The target is 2-amino-4-hydroxy-6-hydroxymethyldihydropteridine pyrophosphokinase from Fibrobacter, an enzyme of folate synthesis. The site consists mainly of a helix and the loop that follows it, and the binder is a nanobody. Nothing here has been tested at the bench: all structures and binding effects are computed.

Target sequence, possibly a single domain: MDSLNRVYIALGSNLPDRSAHLKAGRDMLHRVSAGGWVESPIYETPPVGPEGQGPYFNQVVSFWYDGDPIKLLYYLKGSELILGRKDRGHWNSREVDLDLLFFGREVCEGRPTIPHSQIYNRQFVLVPLCDIAPDWVDPKTNKTVKDLLSDLLAKEEKIPFRVIEGEEP

Starting nanobody: EVQLVESGGGLVQTGGSLRLSCTASGSISIFDFMGWYRQVPGTQYELVAGIFRDGITNYEDSVKGRFTISRDNAKNTLYLQMNSLKPEDTGMYYCAGKVEELNLTSWGQGTQVTVSS

Structure prediction before any mutation:
Amino acid sequence: MDSLNRVYIALGSNLPDRSAHLKAGRDMLHRVSAGGWVESPIYETPPVGPEGQGPYFNQVVSFWYDGDPIKLLYYLKGSELILGRKDRGHWNSREVDLDLLFFGREVCEGRPTIPHSQIYNRQFVLVPLCDIAPDWVDPKTNKTVKDLLSDLLAKEEKIPFRVIEGEEP
Amino acid sequence: EVQLVESGGGLVQTGGSLRLSCTASGSISIFDFMGWYRQVPGTQYELVAGIFRDGITNYEDSVKGRFTISRDNAKNTLYLQMNSLKPEDTGMYYCAGKVEELNLTSWGQGTQVTVSS
């Protein structure tokens, strides 16, 4: 049996058509998946922090991956650039974010940082992650995803996410 | 706004070498990730080599051991040294980079590499 790692990736887009951009991100991820694909519902959330852009669509996916963490990060960053390409010689906004959340049981404080440093503070990550892996144990805290979400909701008001059905809300 | 311009492409025989340069109109140290992409006619873009801000590099398997990505922050230039070239390496080569905190990306115009049999 090959040595595979269970990986969890967050997808986000705030540039219309957001459902299409998430699908394009999923298509890129399918190319490196070694099977076991699972995806959450798509959630609409308000912008978080100082970004000031329109509402995000957020989703989490999980699959088996045959490779190491830096190679996956390389693929994710490379895919973001391909998916965001529009005009040469000008700044382009990135149409989809692809963030590595977990890479098997690994804990790394370098590049990539694993688990993702912002998992613990982002309802728009923990909610969809909890949909697909509520009992997954975070190797850094030894808490389940369900417990991580519960801890965050004890500290801040629950965001009223809207589930997106189909390509356009 | 930082513009990227590639140079150094050309025609070369199988087994030959080329060095591509990507010169930025501003500081390349702003990019969290930079990469070299190629597009062979009839195919999608392929990321062949990438470099992170901290200097960590990664390569597509088909070029590993033959291509070397590097950057010179003082000259605001990204390089791709291509050795042991094969006809399959023929394509338009692009330099690209992204700034994570600003959610911005930049792409160059491309430079043609043609490897003859």

Residues are numbered consecutively along each chain, without an antibody numbering scheme. Every edit is to the binder, and each mutant is compared with the parent sequence, meaning the best design so far.

What happens with Asn58 to Val and Leu104 to Ser? Asn58, in CDR2, lies against the target's Tyr74 and makes a backbone hydrogen bond with it. Leu104, in CDR3, touches the target's Trp91.

Result: Predicted affinity falls sharply, and no reliable complex emerges. Losing a polar group at 58 or a nonpolar contact at 104 could be responsible.

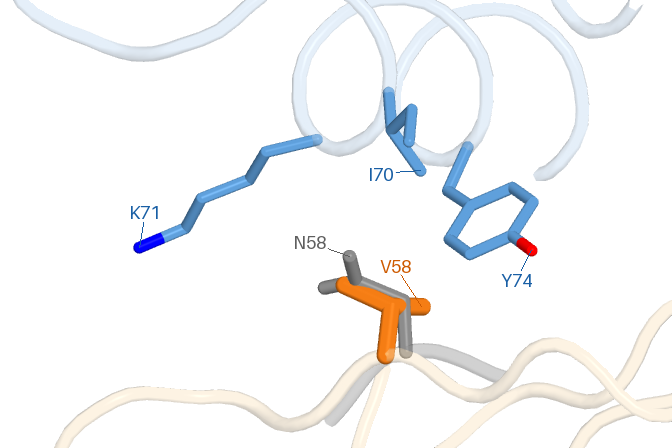
Asn58 to Val near the target's Ile70, Lys71 and Tyr74, with the old side chain gray, the new one orange and target residues blue. Only one of the repeated predictions is pictured each time, with dashes for its possible hydrogen bonds; a bond that most other predictions lack is treated as absent in the text.

How does Phe33 to Tyr fare alongside Leu104 to Phe? Phe33, in CDR1, rests on the target's Tyr74, Lys77 and Leu81, while Leu104 meets its Trp91.

Result: The pair is expected to hurt badly, and the binder's placement becomes uncertain. Both edits add bulk, so crowding is plausible at either position.

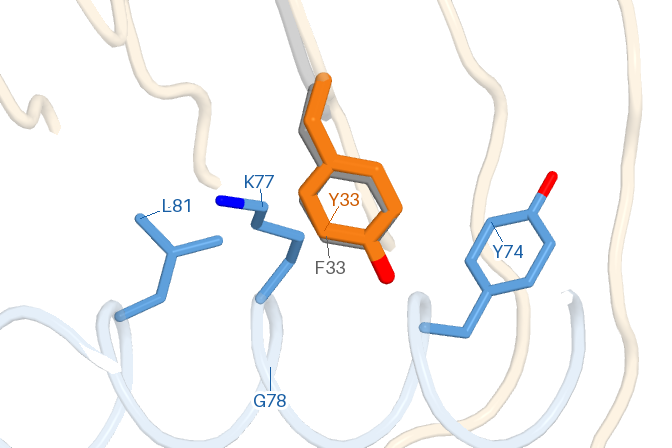
Phe33 to Tyr beside the target's Tyr74, Lys77 and Leu81.

What about Gly50 to Asn with Asp54 to Leu, both in CDR2? Gly50 only grazes the target's Tyr74, and Asp54 forms a salt bridge with its Arg111.

Result: Predicted affinity falls steeply, with no dependable pose to inspect. Leucine cannot make that salt bridge, and asparagine may need room that glycine does not.

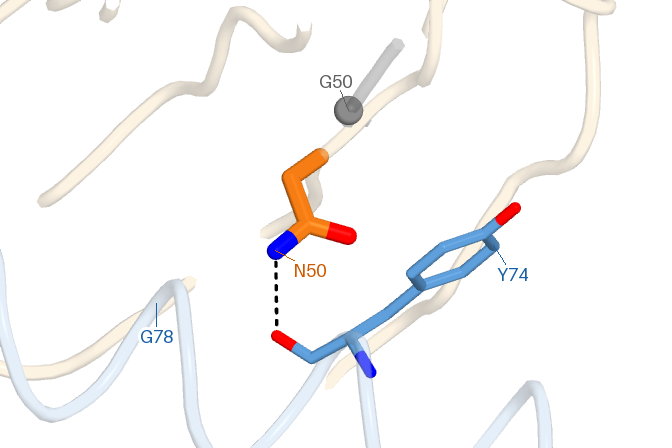
Gly50 to Asn near the target's Tyr74 and Gly78.

What follows from Phe52 to Trp and Asn103 to Asp? Phe52, in CDR2, contacts the target's Ile70, Leu73 and Arg111. Asn103, in CDR3, hydrogen-bonds to its Arg94, including backbone to backbone.

Result: These edits are expected to hurt greatly, and the model cannot place the binder with confidence. Aspartate would seem to suit an arginine, which casts suspicion on the larger ring, but neither edit is isolated.

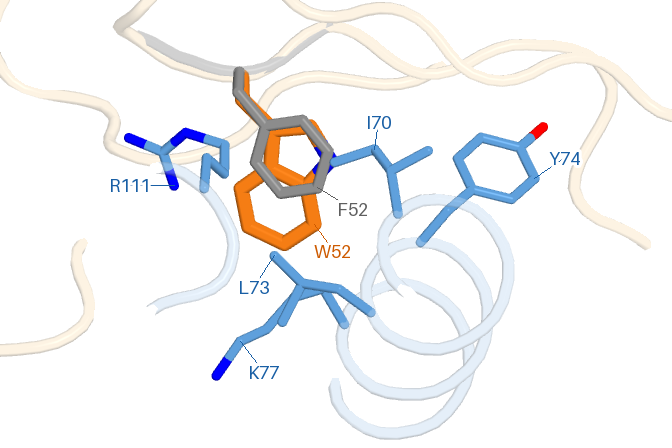
Phe52 to Trp, overlaid on the parent's pose, among the target's Ile70, Leu73, Tyr74 and Arg111.

What does Thr105 to Asn do? This CDR3 threonine touches the target's Leu81 and hydrogen-bonds to the backbone of its Asn92 through both side chain and backbone.

Result: Predicted affinity rises, and this mutant becomes the parent sequence. Asn105 keeps the Leu81 contact and the bond between backbones, but not the side-chain bond. The binder's Asn58 also loses its hydrogen bond, and its Ser106 slips off the target's Trp91. These contacts do not explain the gain.

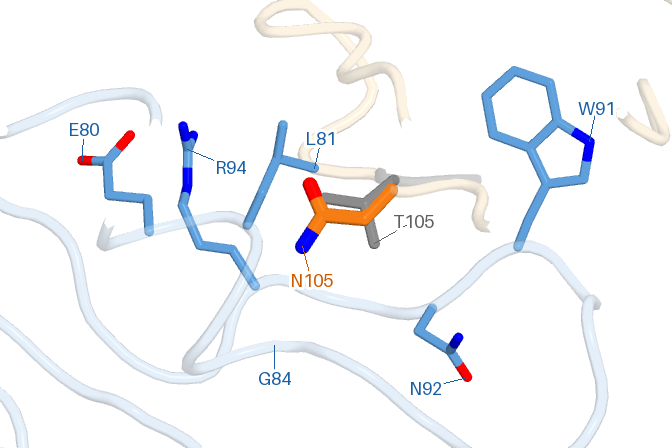
Thr105 to Asn near the target's Leu81, Trp91 and Asn92.

And Glu100 to Met? Glu100, in CDR3, forms salt bridges with the target's Lys77 and Arg94, though it also sits near the like-charged Glu80.

Result: The edit is expected to hurt. Methionine only leans on Lys77, and the binder's Asn105 loses its backbone bond. The salt bridges probably outweigh any repulsion from Glu80.

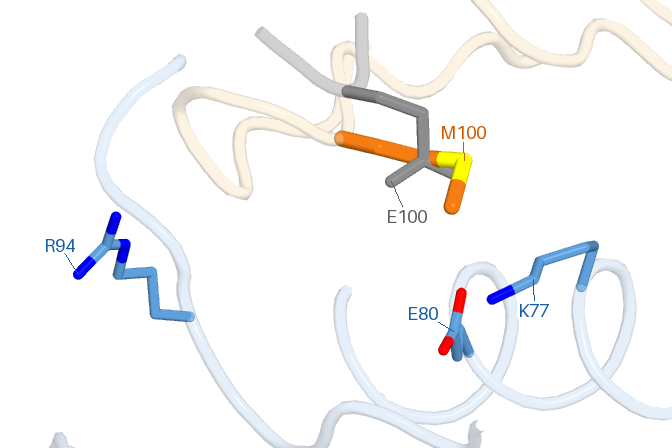
Glu100 to Met beside the target's Lys77, Glu80 and Arg94.

How do Gly50 to Arg and Asn58 to Arg perform together? Gly50 brushes the target's Tyr74, and Asn58 rests against it.

Result: Predicted affinity falls a long way, leaving no trustworthy pose. Two long, positive side chains may be hard to fit against a helix that already carries the target's Lys71 and Lys77.

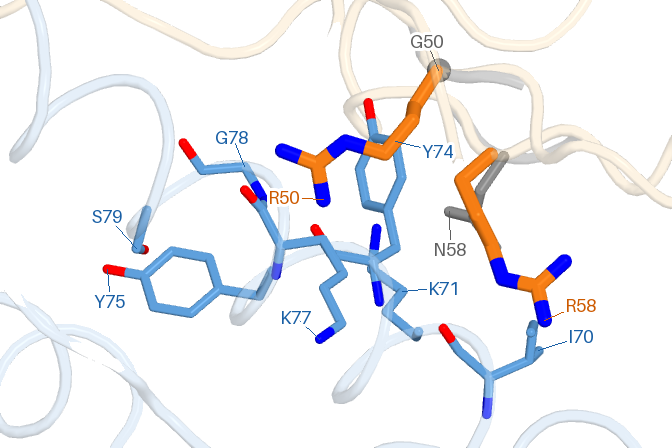
Asn58 to Arg and Gly50 to Arg, overlaid on the parent's pose, near the target's Lys71, Tyr74 and Lys77.

What is the effect of Phe52 to Tyr? In the current parent sequence, the ring touches the target's Leu73, Tyr74 and Arg111.

Result: This single edit is expected to hurt severely, and no convincing complex forms. Only a hydroxyl has been added, suggesting that the ring's tip sits somewhere too tight or too nonpolar for it.

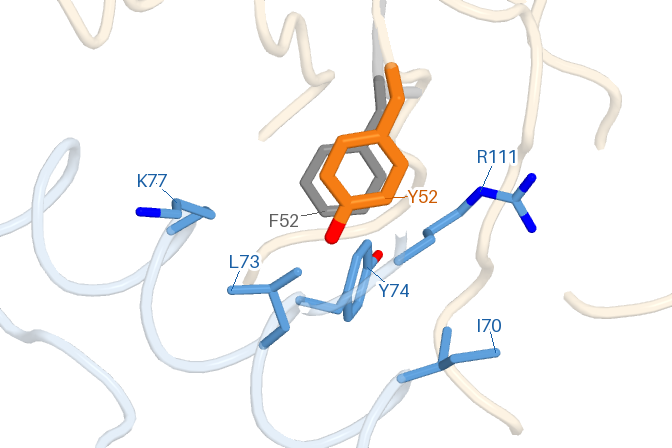
Phe52 to Tyr among the target's Leu73, Tyr74 and Arg111.

Does Leu104 to Ile make a difference? The leucine lies against the target's Trp91.

Result: Predicted affinity is essentially unchanged, so the parent sequence stays. Isoleucine makes no lasting target contact, and the binder's Asn105 loses its backbone bond. Leucine's contact with Trp91 therefore seems to contribute little.

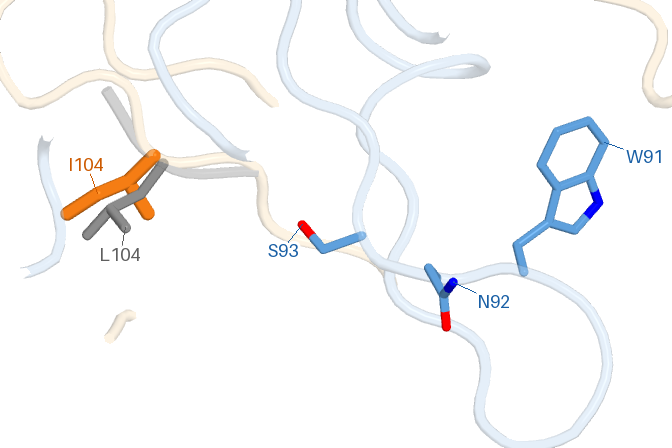
Leu104 to Ile near the target's Trp91, Asn92 and Ser93.

What comes of Phe33 to Trp with Tyr59 to Phe? Phe33 covers the target's Tyr74, Lys77 and Leu81. Tyr59, in CDR2, makes a backbone hydrogen bond with its Lys71.

Result: A large fall in affinity is predicted, and the pose is unresolved. Removing a hydroxyl need not break a backbone bond, so crowding at 33 is the likelier, though unproven, cause.

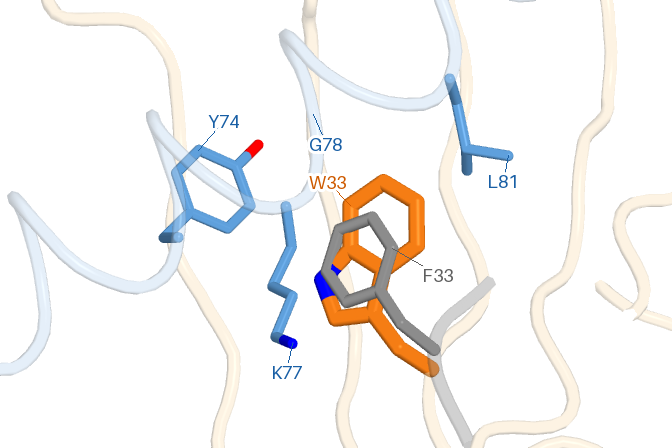
Phe33 to Trp beside the target's Tyr74, Lys77 and Leu81.

Where do Asn58 to Glu and Ser106 to Leu lead? Asn58 touches the target's Tyr74, while Ser106, in CDR3, hardly reaches its His90.

Result: The pair is expected to help, and both edits enter the parent sequence. Glu58 lies along the target's Ile70, Lys71 and Tyr74 and forms a salt bridge with Lys71, despite the nearby negative Asp68. Leu106 settles against the target's His90 and Trp91. Charge pairing, added nonpolar contact or both could account for the gain.

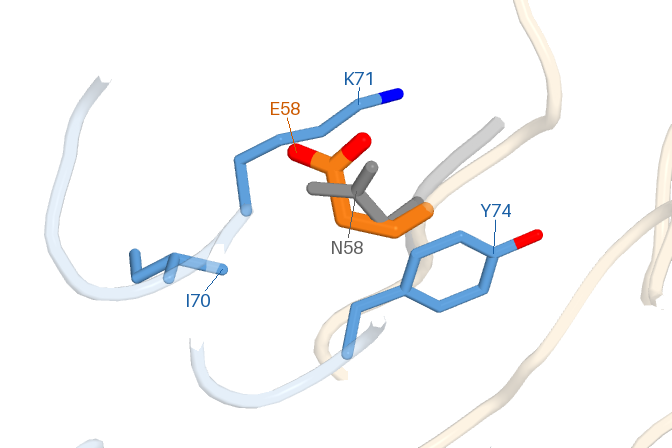
Asn58 to Glu near the target's Ile70, Lys71 and Tyr74.

What if Glu58 to Leu is combined with Glu100 to Val? Glu58 pairs with the target's Lys71, and Glu100 with its Lys77 and Arg94.

Result: Predicted affinity falls heavily, and the binder finds no settled position. Stripping the negative partners from these positive target residues is the likely reason, consistent with methionine at 100.

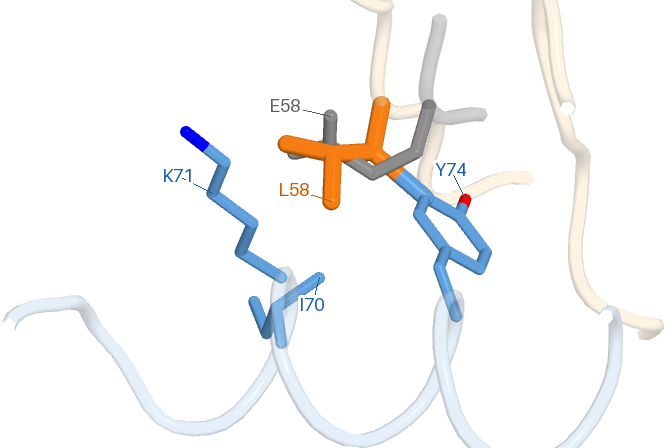
Glu58 to Leu near the target's Ile70, Lys71 and Tyr74.

How about Glu58 to Ile with Leu104 to Trp? Glu58 has its salt bridge to the target's Lys71, and Leu104 its contact with the target's Trp91.

Result: This combination is expected to hurt considerably, and its pose is unreliable. Lost charge pairing at 58, excess bulk at 104 or both may be involved.

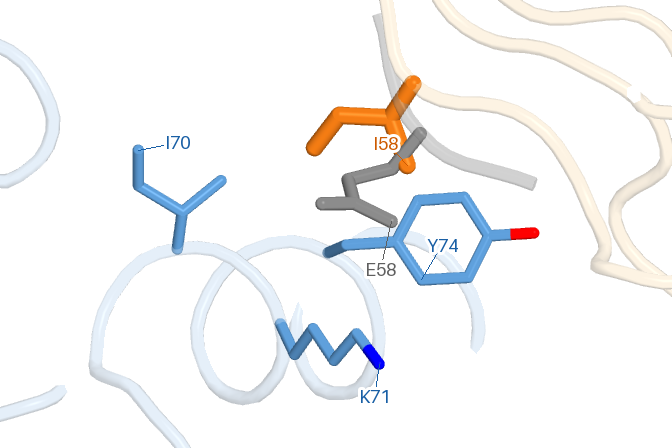
Glu58 to Ile near the target's Ile70, Lys71 and Tyr74.

What changes with Gly97 to Lys and Asn103 to Gly, both in CDR3? Gly97 has marginal contact with the target's Leu81, while Asn103 hydrogen-bonds to its Arg94.

Result: Predicted affinity falls. Lys97 adds no substantial contact, Gly103 merely skims the target's Ser93 and Arg94, and the binder's Ile30 and Phe31 leave the target's Trp91. The missing bonds to Arg94 may loosen the hold on this loop, although the lysine could also contribute.

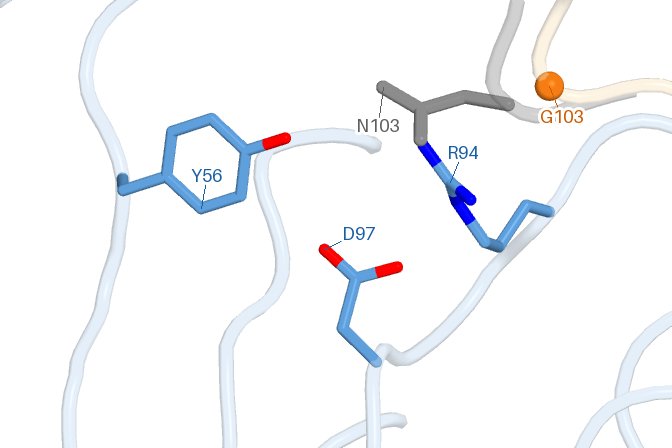
Asn103 to Gly near the target's Tyr56, Arg94 and Asp97.

What does the model make of Phe33 to Ile? The ring spans the target's Tyr74, Lys77 and Leu81.

Result: Affinity is predicted to stay about level, and the edit is not kept. Isoleucine scarcely reaches Tyr74 and Lys77, and the binder's Glu58 loses its salt bridge. However, framework Leu47 gains contact with the target's Tyr75, Gly78 and Ile82, which may compensate.

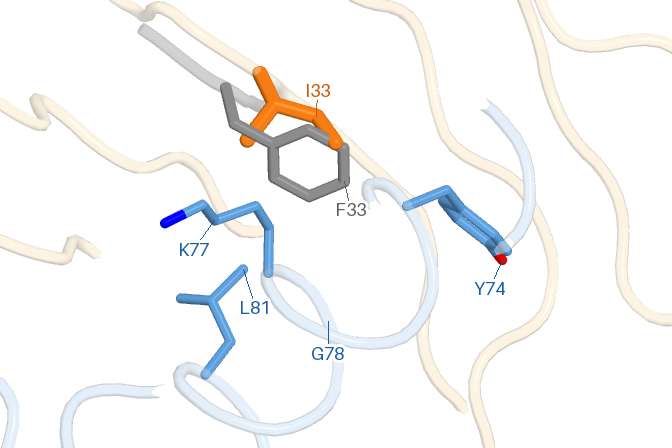
Phe33 to Ile beside the target's Tyr74, Lys77 and Leu81.

What happens with Lys98 to Leu and Leu104 to Ala? Lys98, in CDR3, touches the target's Lys77 and Leu81 and forms a salt bridge with its Glu80, but lies near its positive Arg94. Leu104 contacts the target's Trp91.

Result: Predicted affinity rises, and both edits are carried forward. Leu98 rests on Leu81, and Ala104 still reaches Trp91. Relief from charge repulsion and a nonpolar match with Leu81 may outweigh the lost salt bridge, though the smaller residue at 104 could share the credit.

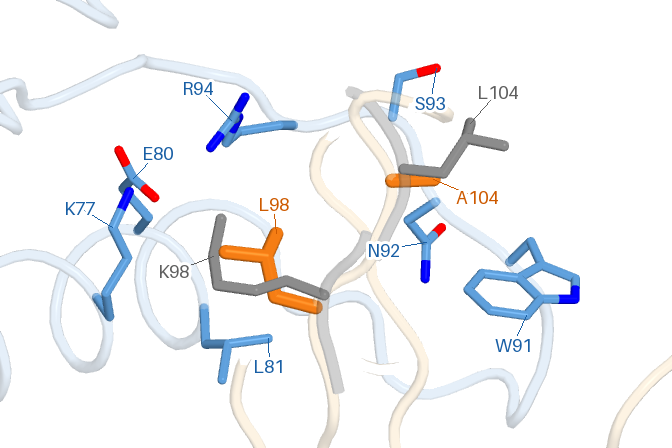
Lys98 to Leu and Leu104 to Ala near the target's Glu80, Leu81, Trp91 and Arg94.

How does Phe52 to Ile work with Glu58 to Gly? Phe52 meets the target's Leu73, Tyr74 and Arg111. Glu58 contacts its Ile70 and Tyr74 and pairs with its Lys71.

Result: The edits are expected to hurt a great deal. Ile52 retains only Tyr74, and Gly58 is almost out of contact. Both changes probably weaken CDR2's hold on the helix.

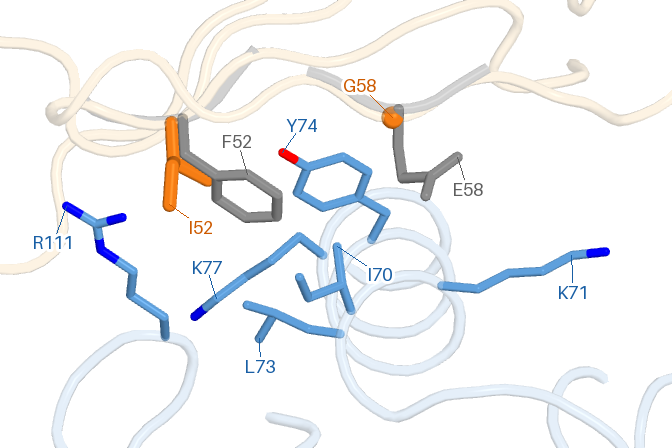
Phe52 to Ile and Glu58 to Gly near the target's Lys71, Leu73, Tyr74 and Arg111.

What about Phe52 to Val together with Ala104 to Leu? Phe52 lies among the target's Leu73, Tyr74 and Arg111, and Ala104 against its Trp91.

Result: Predicted affinity falls markedly. Leu104 still touches Trp91, but Val52 reaches only Tyr74, and framework residues Tyr37, Ala49 and Glu60 lose hydrogen bonds to the target's helix. Since earlier parent sequences accommodate Leu104, the missing ring is the stronger suspect.

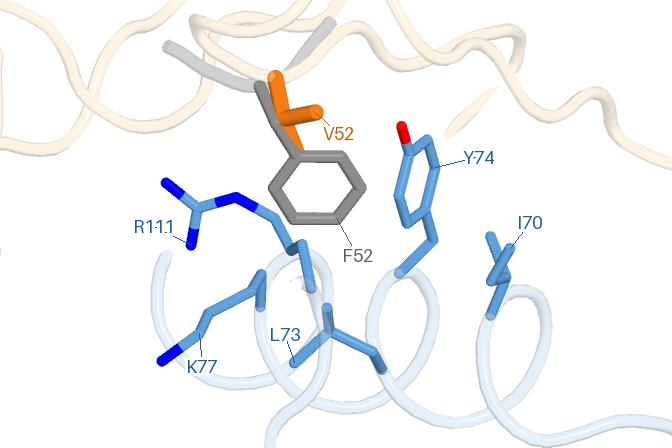
Phe52 to Val among the target's Leu73, Tyr74 and Arg111.

The best design overall carries Asn58 to Glu, Lys98 to Leu, Leu104 to Ala, Thr105 to Asn and Ser106 to Leu. Its predicted affinity is far above that of the start, and its interface is modelled with confidence.

Final nanobody: EVQLVESGGGLVQTGGSLRLSCTASGSISIFDFMGWYRQVPGTQYELVAGIFRDGITEYEDSVKGRFTISRDNAKNTLYLQMNSLKPEDTGMYYCAGLVEELNANLWGQGTQVTVSS

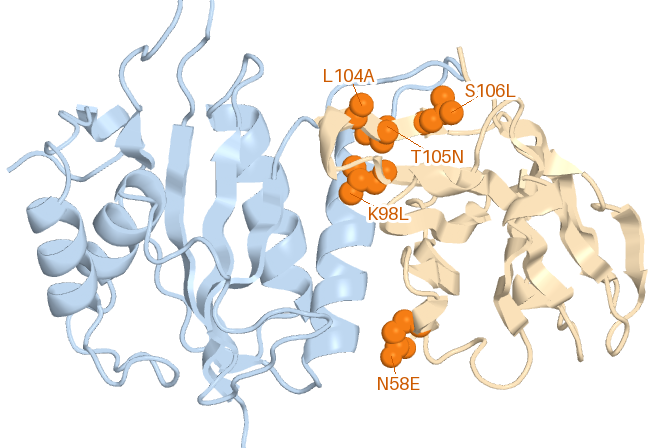
The whole final complex, with the target pale blue, the binder pale orange and side chains that differ from the start as orange spheres.

So what does this target want from a binder? The predictions favor nonpolar cover for its helix: phenylalanine at binder position 52 against Leu73 and Tyr74, phenylalanine or isoleucine at 33, and leucine at 98 against Leu81. Framework Tyr37, Tyr45, Leu47 and Trp107 also contact this face, but are never varied.

They favor acidic side chains opposite the target's positive residues, with Glu100 facing Lys77 and Arg94, Glu58 facing Lys71, and Asp54 facing Arg111. Only Glu100 is tested alone. Along the target's loop, the preferred arrangement is Asn103 bonding to Arg94, Asn105 beside Asn92, and Ala104 and Leu106 joining Ile30, Phe31 and Val99 around Trp91.

The predictions argue most clearly against replacing Phe52, where even an added hydroxyl is costly, and against removing the charge at 100. On the weaker evidence of paired edits, they also discourage larger rings at 33, aromatic residues or serine at 104, replacing Gly50, and nonpolar or positive residues at 58.